# Binder Side Chains on a Helical Face of Staphylococcal RepA

The most distinctive residue of this site is an exposed phenylalanine, a greasy aromatic ring on a helical surface otherwise rich in polar and charged side chains. The target is replication initiator protein A from Staphylococcus, which starts plasmid replication. The binder is an 85-residue helical miniprotein. These notes follow its substitutions in order, each mutant compared with the best design so far, called the reference.

Target sequence: MNDKKLTYPNNHTNHSNHDNSNFNNEALKFQLLEELPQSIQNYLSNFEVTEIEIIKTVLLKAKTSFNNTIDSYYLLEDMEIEILHVLKRFKAILIQKNETVEAMQGYLMKSLKSEFAEMHTLNKRRDHLPITSLFNQ

Starting binder sequence: SEPLPERARRMLRFFLRRYGFDLGEASDEEIDEALLDPNYDLDEVARKFEALVEGARSRGLTEYAETFAQVRRRILELRERRRAQ

The two are predicted to dock like this:
């Protein structure tokens, strides 16, 4: 059951540490990312493992928190484009302000929930468009 | 040949992308067809997965080692299909 979880190697030797670090790094990334939508997986694979852990945690908490506030339920796949837009803006802000993912977790949470709320509002408006507007196209 | 198990398929996609392939939303058949292109170095990909198998085995991570080995075997099968063409 728990043998799928990789651990960091001991850092006592530089020569084997380089090879072990690359293996653990990529395998840990796969373990963290394999269940996320493909485009999110692709984008996050370029972050460090510790950053991926934080972002994934915030993402799942934001999704759960948002879904608890509405009568609908969105999967990550339903919000894939919105999540990518937030993550790209987030990365740009981290670089611009020279901040860490760890320090900016609250900003990321707020950004995700705001984007989800906007998406949900637009979806509700589309669902209520009169049929006659579709026929005038 | 038999289809890869689901986790091995996801692993193949993930590591190919990390090796520089842009697979988009390709199906398993589309990935196999793309890898038959002789511009892709399947010997290098197989060596990379062999190193992953050995790394997982040395750490006692049996399920990872088997999954990496399944992917490596598929890469070798594609190499043989390419040589037969």
């Amino acid at each position: 059951m728990n043998d799928k979880k990789l651990t960091y190697p001991n850092n006592h030797t530089n020569h084997s540490n380089h090879d072990n670090s690359n293996f653990n790094n990529e395998a840990l990334k796969f373990q963290l990312l394999e269940e996320l939508p493909q485009s999110i997986q692709n984008y996050l694979s370029n972050f460090e493992v510790t950053e991926i852990e934080i972002i994934k945690t915030v993402l799942l908490k934001a999704k759960t928190s948002f879904n608890n506030t509405i009568d609908s339920y969105y999967l990550l796949e339903d919000m894939e484009i919105e999540i990518l837009h937030v993550l790209k803006r987030f990365k740009a802000i981290l670089i611009q302000k020279n901040e860490t993912v760890e320090a900016m977790q609250g900003y990321l949470m707020k950004s995700l929930k705001s984007e989800f709320a906007e998406m949900h509002t637009l979806n509700k408006r589309r669902d209520h468009l009169p049929i006659t507007s579709l026929f005038n196209q | 040949s038999e289809p890869l198990p689901e986790r091995a398929r996801r692993m193949l996609r993930f590591f190919l992308r990390r090796y520089g392939f842009d697979l988009g939303e390709a199906s398993d058949e589309e990935i196999d067809e793309a890898l038959l292109d002789p511009n892709y170095d399947l010997d290098e990909v197989a060596r990379k997965f062999e190193a992953l198998v050995e790394g997982a085995r040395s750490r006692g991570l049996t399920e990872y080692a088997e999954t990496f080995a399944q992917v490596r075997r598929r890469i070798l099968e594609l190499r043989e299909r390419r040589r037969a063409q």

That phenylalanine is target F23. In the starting model, binder L52, A56 and R59 on helix 3 and F68 on helix 4 all lay against it. Binder helix 1 ran along the rest of the site: F14 covered target F30, K29, Q41 and S45, while R7 and R10 formed salt bridges with target E34, and R18 formed one with target E26. All structures and outcomes here were computed from predicted interface scores; none has been measured.

## L52M/A56L

This double mutant ranked about the same as the reference, which therefore stayed in place. Both positions sit on helix 3 and faced target F23. M52 kept that contact, whereas L56 lost it and came only marginally near target A27. The binder also shifted, and R17 no longer hydrogen-bonded to target N42. Methionine is as greasy and flexible as this spot seems to need, which may be why the exchange cost little.

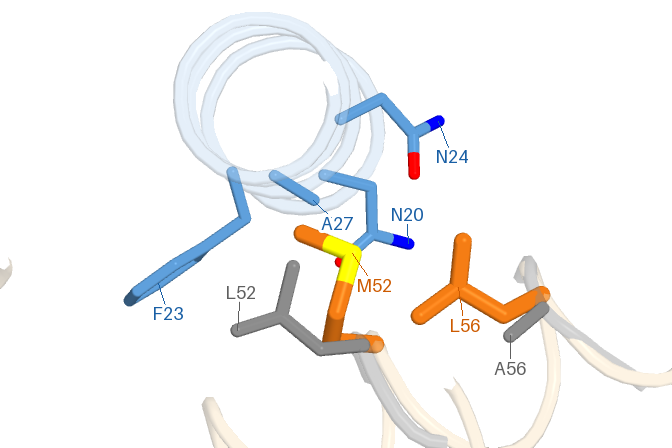
Close-up of L52M/A56L near target N20, F23, N24 and A27, with the old side chains in gray, the new ones in orange and the target's residues in blue. In every panel, a dashed line is a polar contact in that particular model; the description keeps to bonds found in a majority of the models.

## A46E/Y64Q

This pair ranked worse, and the reference was kept. A46, on helix 3, had no steady target contact, and neither did E46. On helix 4, Y64 had lain against target L6; Q64 instead packed against target Q31 and hydrogen-bonded to it. F14 lost its contact with target Q41 as the binder shifted. Perhaps the new polar contact did not repay the loss of an aromatic ring, but the two substitutions were not separated.

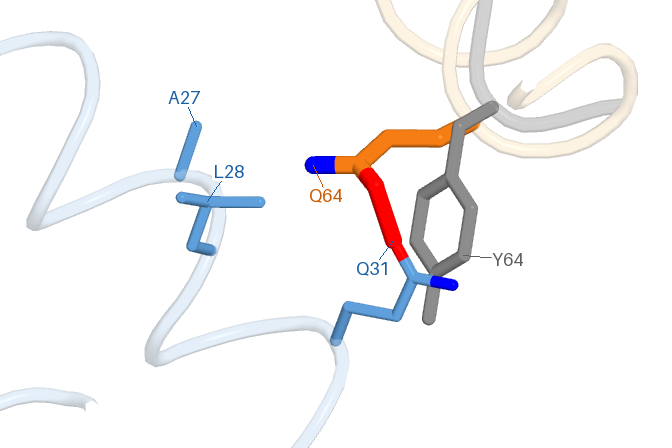
Close-up of Y64Q near target A27, L28 and Q31.

## F15R/L52F/E63P

The predicted effect of this triple substitution was strongly negative, so the reference did not change. In the reference, F15 on helix 1 packed against target E26, L52 packed against target F23, and E63 on helix 4 sat close to target D3, a like charge. The mutant gave no reliable placement on the target, so its new contacts cannot be read. Proline often disturbs helices, and arginine is a drastic replacement for phenylalanine; either could have contributed.

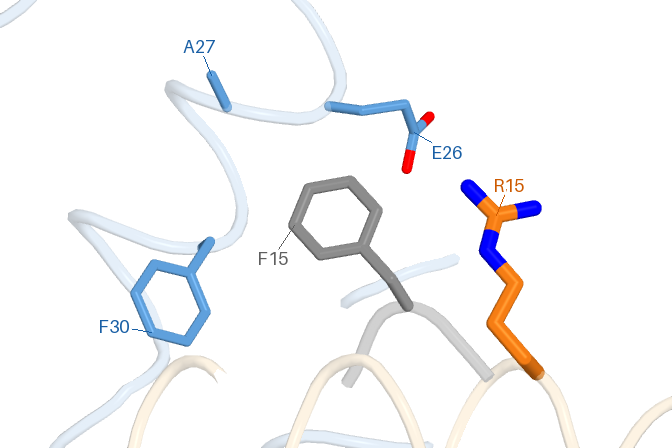
Close-up of F15R near target E26, A27 and F30.

## M11L

On its own, this helix 1 substitution was predicted to be harmful, and the reference was retained. Both M11 and L11 packed against target F30, so the local contact survived. The surroundings did not: the binder shifted, and F14 lost its contacts with target K29, Q41 and S45. New contacts appeared elsewhere, including a hydrogen bond from K48 to target N20. The weaker ranking may reflect F14's losses more than anything at position 11 itself.

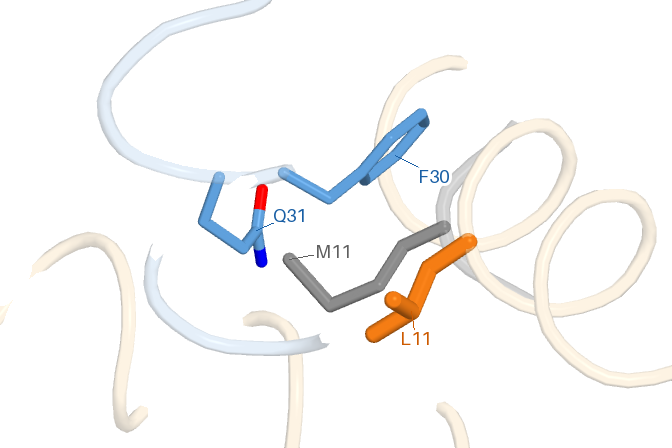
Close-up of M11L near target F30 and Q31.

## L52R/R59S

This mutant was expected to be a much weaker binder, and the reference stayed. Both positions are on helix 3. L52 had packed against target F23; R59 had done the same and had also hydrogen-bonded to target N24. With R52 and S59, the model found no dependable binding arrangement. Putting a charge where leucine met a phenylalanine is a plausible cause, though the shorter, polar serine changed at the same time.

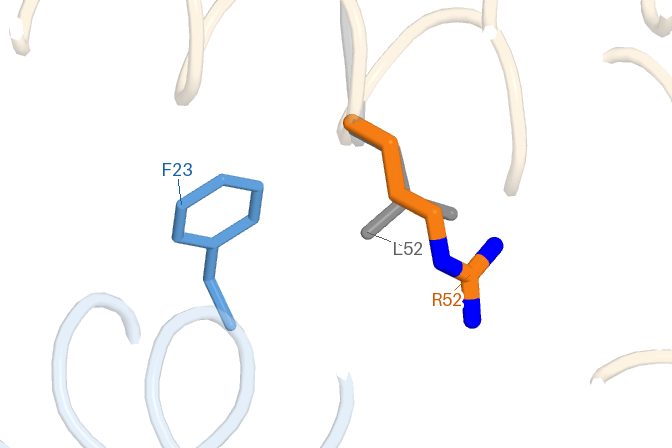
Close-up of L52R near target F23.

## L52F

Here the substitution was predicted to be harmless: the mutant ranked level with the reference, which was not replaced. F52 still packed against target F23, one greasy side chain standing in for another. The binder shifted, costing F15 its contact with target E26 and R17 its hydrogen bond to target N42. Since L52F alone was neutral, the earlier failure of F15R/L52F/E63P more likely came from F15R, E63P or the combination.

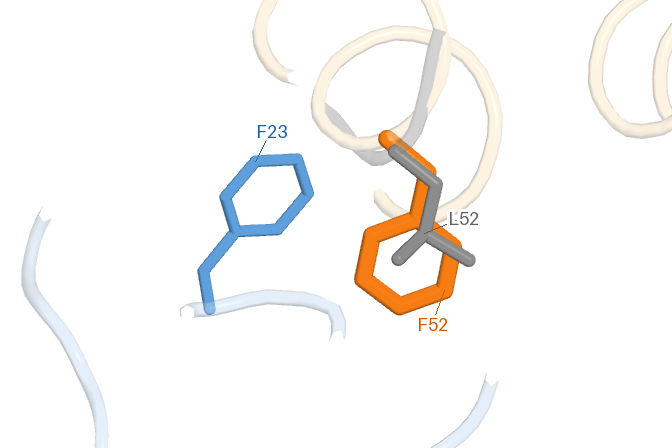
Close-up of L52F near target F23.

## F68Y

This single substitution on helix 4 is expected to help greatly, and the mutant became the new reference. F68 had packed against target F23. Y68 instead packed against target Q31 and hydrogen-bonded to it. The binder shifted, and R7 and Y64 both gained packing against target E34, while L52 gained a contact with target N24. Tyrosine keeps an aromatic ring but adds a hydroxyl, which probably suits a polar glutamine better than phenylalanine does.

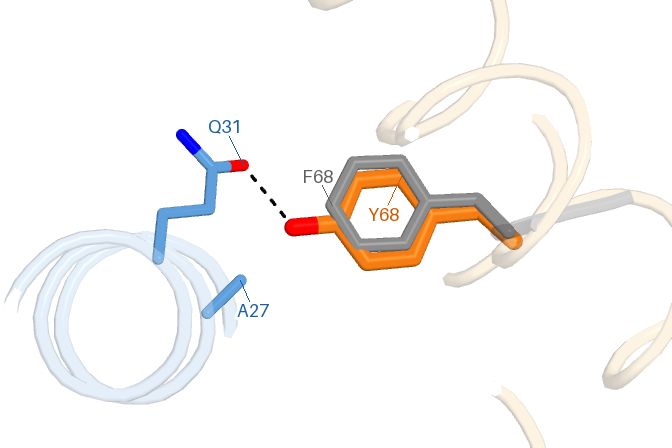
Close-up of F68Y near target A27 and Q31.

## R17K/Y68F

This double mutant ranked far worse, so the reference with Y68 was kept. On helix 1, R17 had only brushed target Q38 and N42, while K17 packed against N42. On helix 4, F68 went back to target F23 and gave up the hydrogen bond to target Q31. R7 also lost its packing against target F30 and E34. Losing the hydroxyl at position 68 fits the drop, although R17K may have added to it.

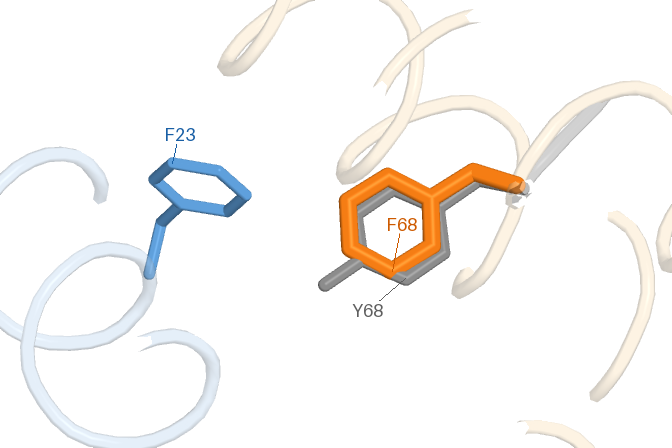
Close-up of Y68F near target F23.

## R17F/E25A

The predicted effect of this pair was positive, and the mutant was carried forward as the reference. F17 packed against target N42, which R17 had barely reached. Position 25, in a loop, had no steady target contact before or after. An uncharged aromatic ring may simply cover this edge of the site better than arginine, but the pair was tested together, so E25A cannot be ruled out as a contributor.

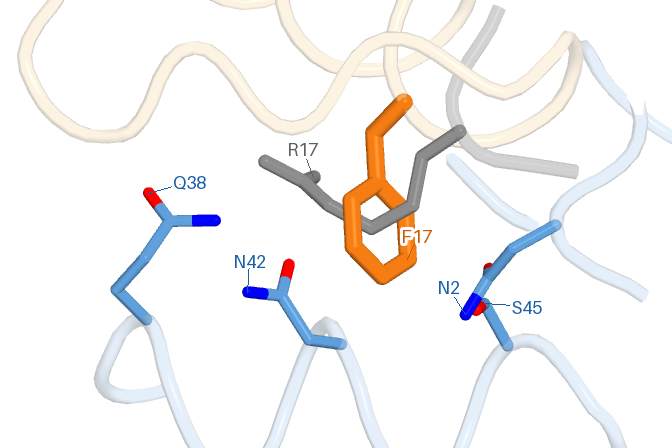
Close-up of R17F near target N2, Q38, N42 and S45.

## Y19V/G20H/N39W

This triple mutant ranked worse, and the reference did not move. Y19, at the end of helix 1, had lightly touched target T7, N22 and F23; V19 packed against target P9 instead. In the loops, H20 and W39 replaced residues without steady contacts. H20 packed against target L6 and Y8 and hydrogen-bonded to the backbone of T7, while W39 packed against Y8, P9 and N11 and hydrogen-bonded to the backbone of P9. The contacts do not explain the poorer ranking: there were more of them, not fewer.

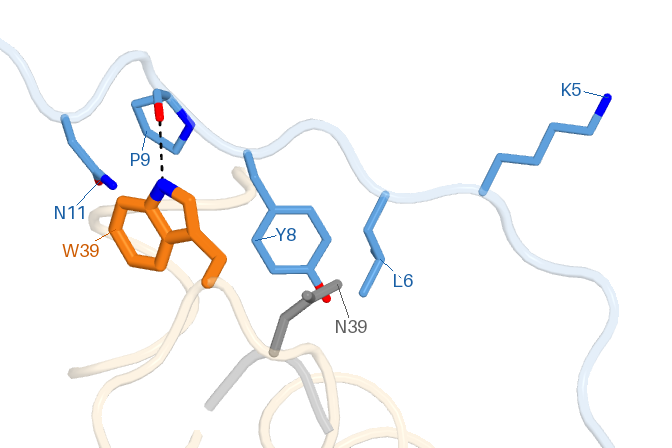
Close-up of N39W near target K5, L6, Y8, P9 and N11.

## F17L

Exchanging this one helix 1 side chain was predicted to be very harmful, and F17 remained in the reference. F17 had packed against target N42; L17 made no steady contact with the target. R7 also lost its packing against target E34, though Y19 gained a contact with target F23. Leucine is greasy too, so greasiness alone does not seem to be enough here; the larger, flat aromatic ring appears to matter.

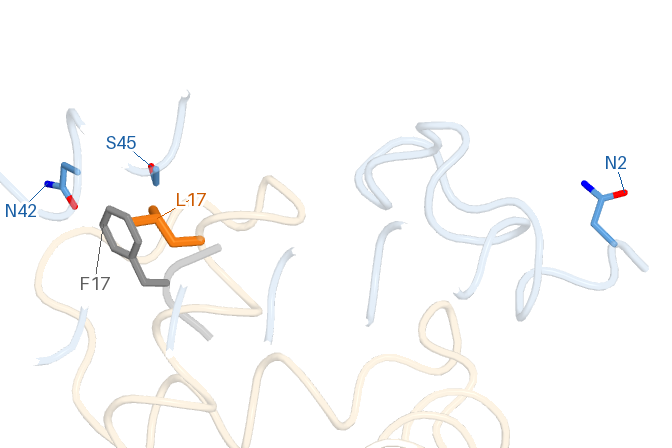
Close-up of F17L near target N2, N42 and S45.

## K48R/Y64L

This pair is expected to hurt badly, and the reference was unchanged. K48, on helix 3, had packed against target F23, but R48 held no steady contact. On helix 4, Y64 had packed against target F30, Q31 and E34, with hydrogen bonds to E34 and to the backbone of Q31. L64 merely grazed target A27. Y68 lost its hydrogen bond to Q31 as well. Leucine cannot hydrogen-bond through its side chain, a likely part of the loss, though K48R was not tested separately.

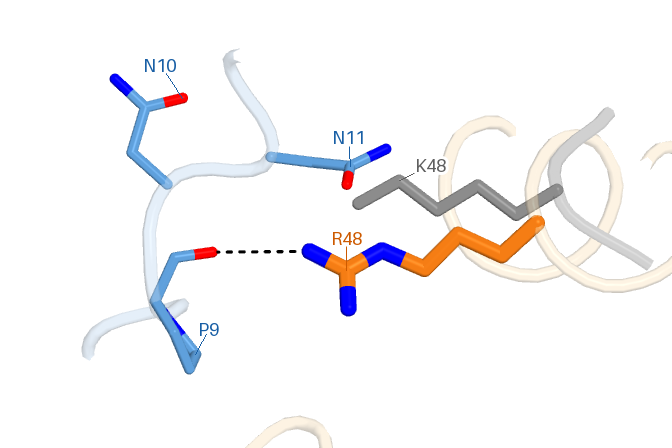
Close-up of K48R near target P9, N10 and N11.

## M11L/F21R/Y40W

This mutant ranked better and became the reference. L11 still packed against target F30 but gave up M11's contact with target A27. R21 and W40, both in loops, had no steady target contact, like the residues they replaced. The gain appeared at unchanged R13, which now packed against target Q38 and hydrogen-bonded to Q41 and N42; L52 lost target F23. M11L alone had ranked worse in the starting design, so its effect may depend on its surroundings. The contacts do not show which substitution helped.

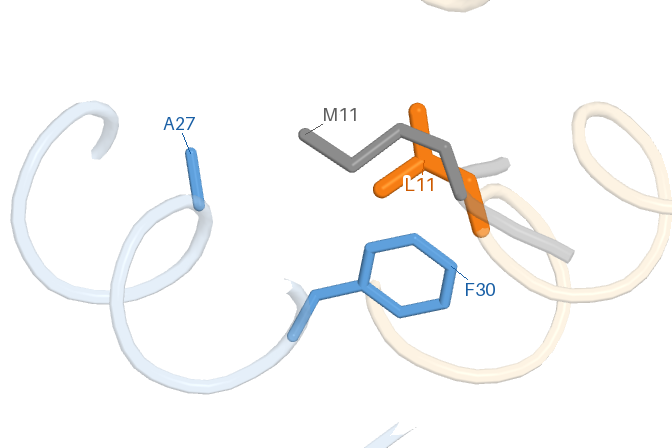
Close-up of M11L near target A27 and F30.

## F17H/R18N

Two neighbors on helix 1 changed here, and the result was expected to be a far weaker binder; the reference stayed. H17 still packed against target N42. R18 had formed a salt bridge with target E26 and hydrogen bonds with S45 and N46, despite sitting near the like charge of K29. N18 kept hydrogen bonds to E26 and S45 but, being uncharged, could not form the salt bridge. That loss is a reasonable suspect. R13 also lost its contacts with target Q38, Q41 and N42.

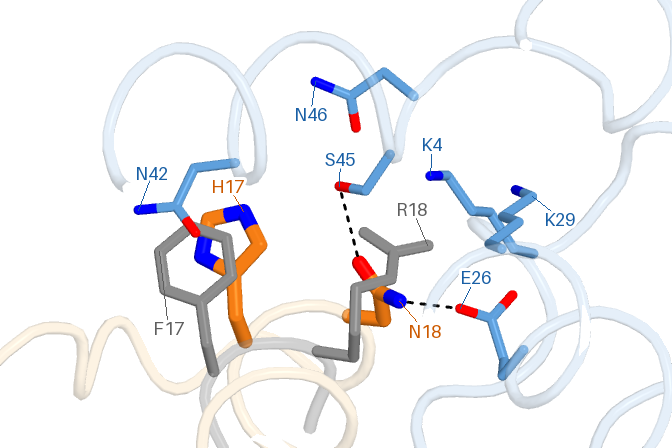
Close-up of F17H/R18N near target K4, E26, K29, N42, S45 and N46.

## F14R/N39Q/F49I

The predicted effect was severely negative, and the reference was kept. F14, on helix 1, had packed against target K29, F30, L33, Q41 and S45, and F49, on helix 3, against target F23. N39 had no steady contact. No trustworthy pose emerged for the mutant. Replacing the broad, greasy F14 with a charged arginine beside target K29 is the likeliest problem, but the trio was not taken apart.

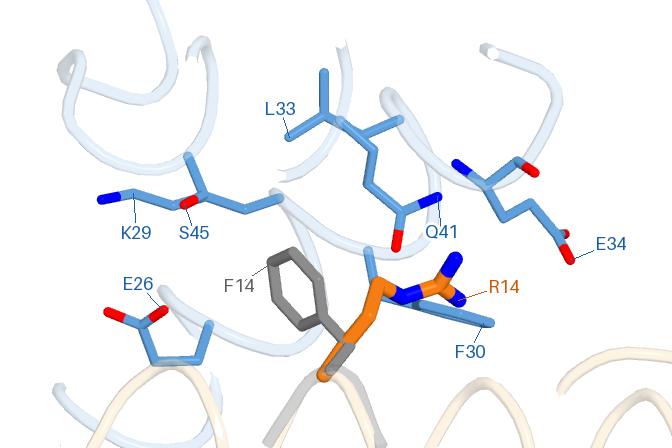
Close-up of F14R near target E26, K29, F30, L33, E34, Q41 and S45.

## F17T

This substitution was also predicted to be very harmful, and F17 was retained. T17 lost the packing against target N42 and made no steady contact. R13 lost its contacts with target Q38, Q41 and N42, while L52 regained target F23. Threonine is small and has no ring, so it probably leaves this edge uncovered.

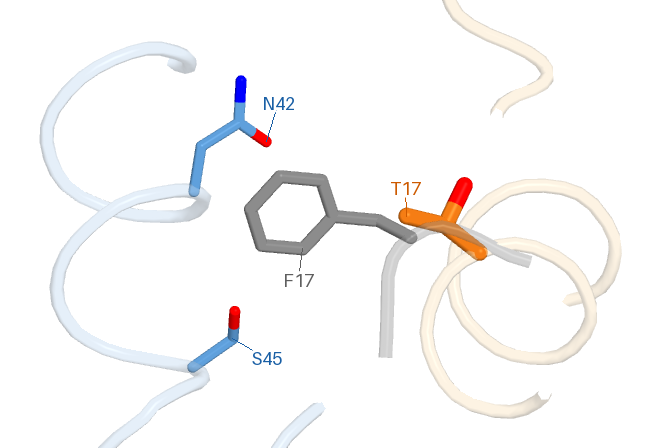
Close-up of F17T near target N42 and S45.

## Y19F/K48L

This double mutant ranked far worse than the reference, which remained in place. Y19 had packed against target F23, but F19 made no steady contact. L48 still touched F23, as K48 had. The binder, however, adopted a different pose. Tyrosine's hydroxyl may matter at position 19, but with two changes and a new pose, the cause stays open.

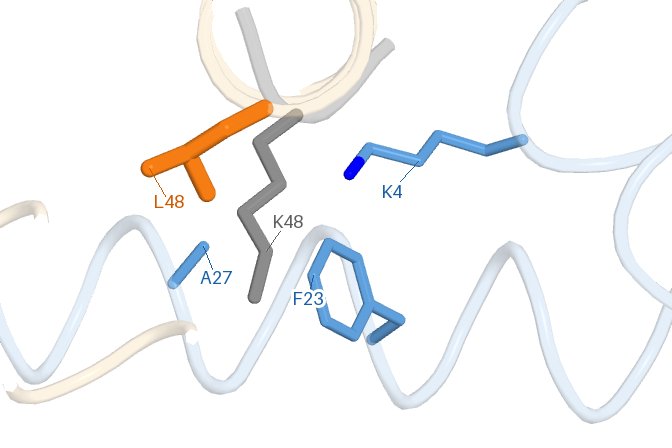
Close-up of K48L near target K4, F23 and A27.

## The Best Design and What the Site Wants

The best design was the M11L/F21R/Y40W mutant, which also carried F68Y, R17F and E25A. It ranked far better than the starting binder.

Best binder sequence: SEPLPERARRLLRFFLFRYGRDLGAASDEEIDEALLDPNWDLDEVARKFEALVEGARSRGLTEYAETYAQVRRRILELRERRRAQ

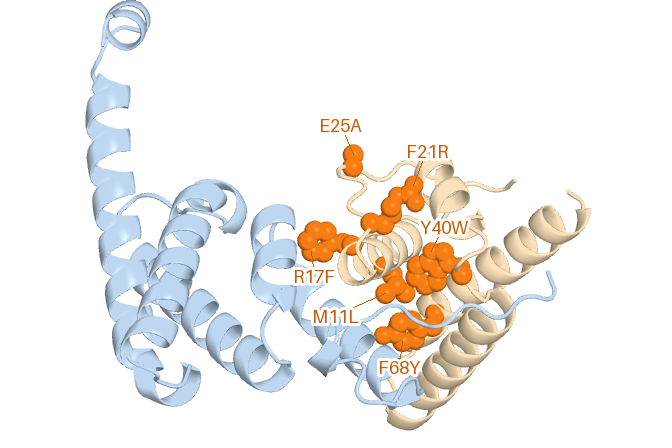
The whole final complex, with the target in pale blue, the binder in pale orange and the side chains that differ from the start as orange spheres.

The predictions favor a binder whose helix 1 carries most of the interface. Position 17 wants phenylalanine: leucine and threonine each failed alone, and histidine failed alongside R18N. Position 14 probably needs a large greasy ring over target F30, and arginine there is best avoided. R18 is worth keeping for target E26, as are R7 and R10 for target E34, though R7 and R10 were never varied.

On helix 4, position 68 has the clearest lesson: tyrosine, which reaches target Q31, was favored over phenylalanine. Tyrosine also looks best at position 64, since glutamine and leucine both ranked worse, each with a partner substitution. On helix 3, position 52 tolerated leucine, methionine or phenylalanine near target F23, while arginine was linked to failure. Lysine at 48 is the safer choice, but neither alternative was tested alone.

Finally, extra contacts are no guarantee. Y19V/G20H/N39W gained several and still ranked worse, while M11L ranked worse alone and better in company. The predictions favor keeping the helix 1 contacts intact and testing substitutions singly wherever possible.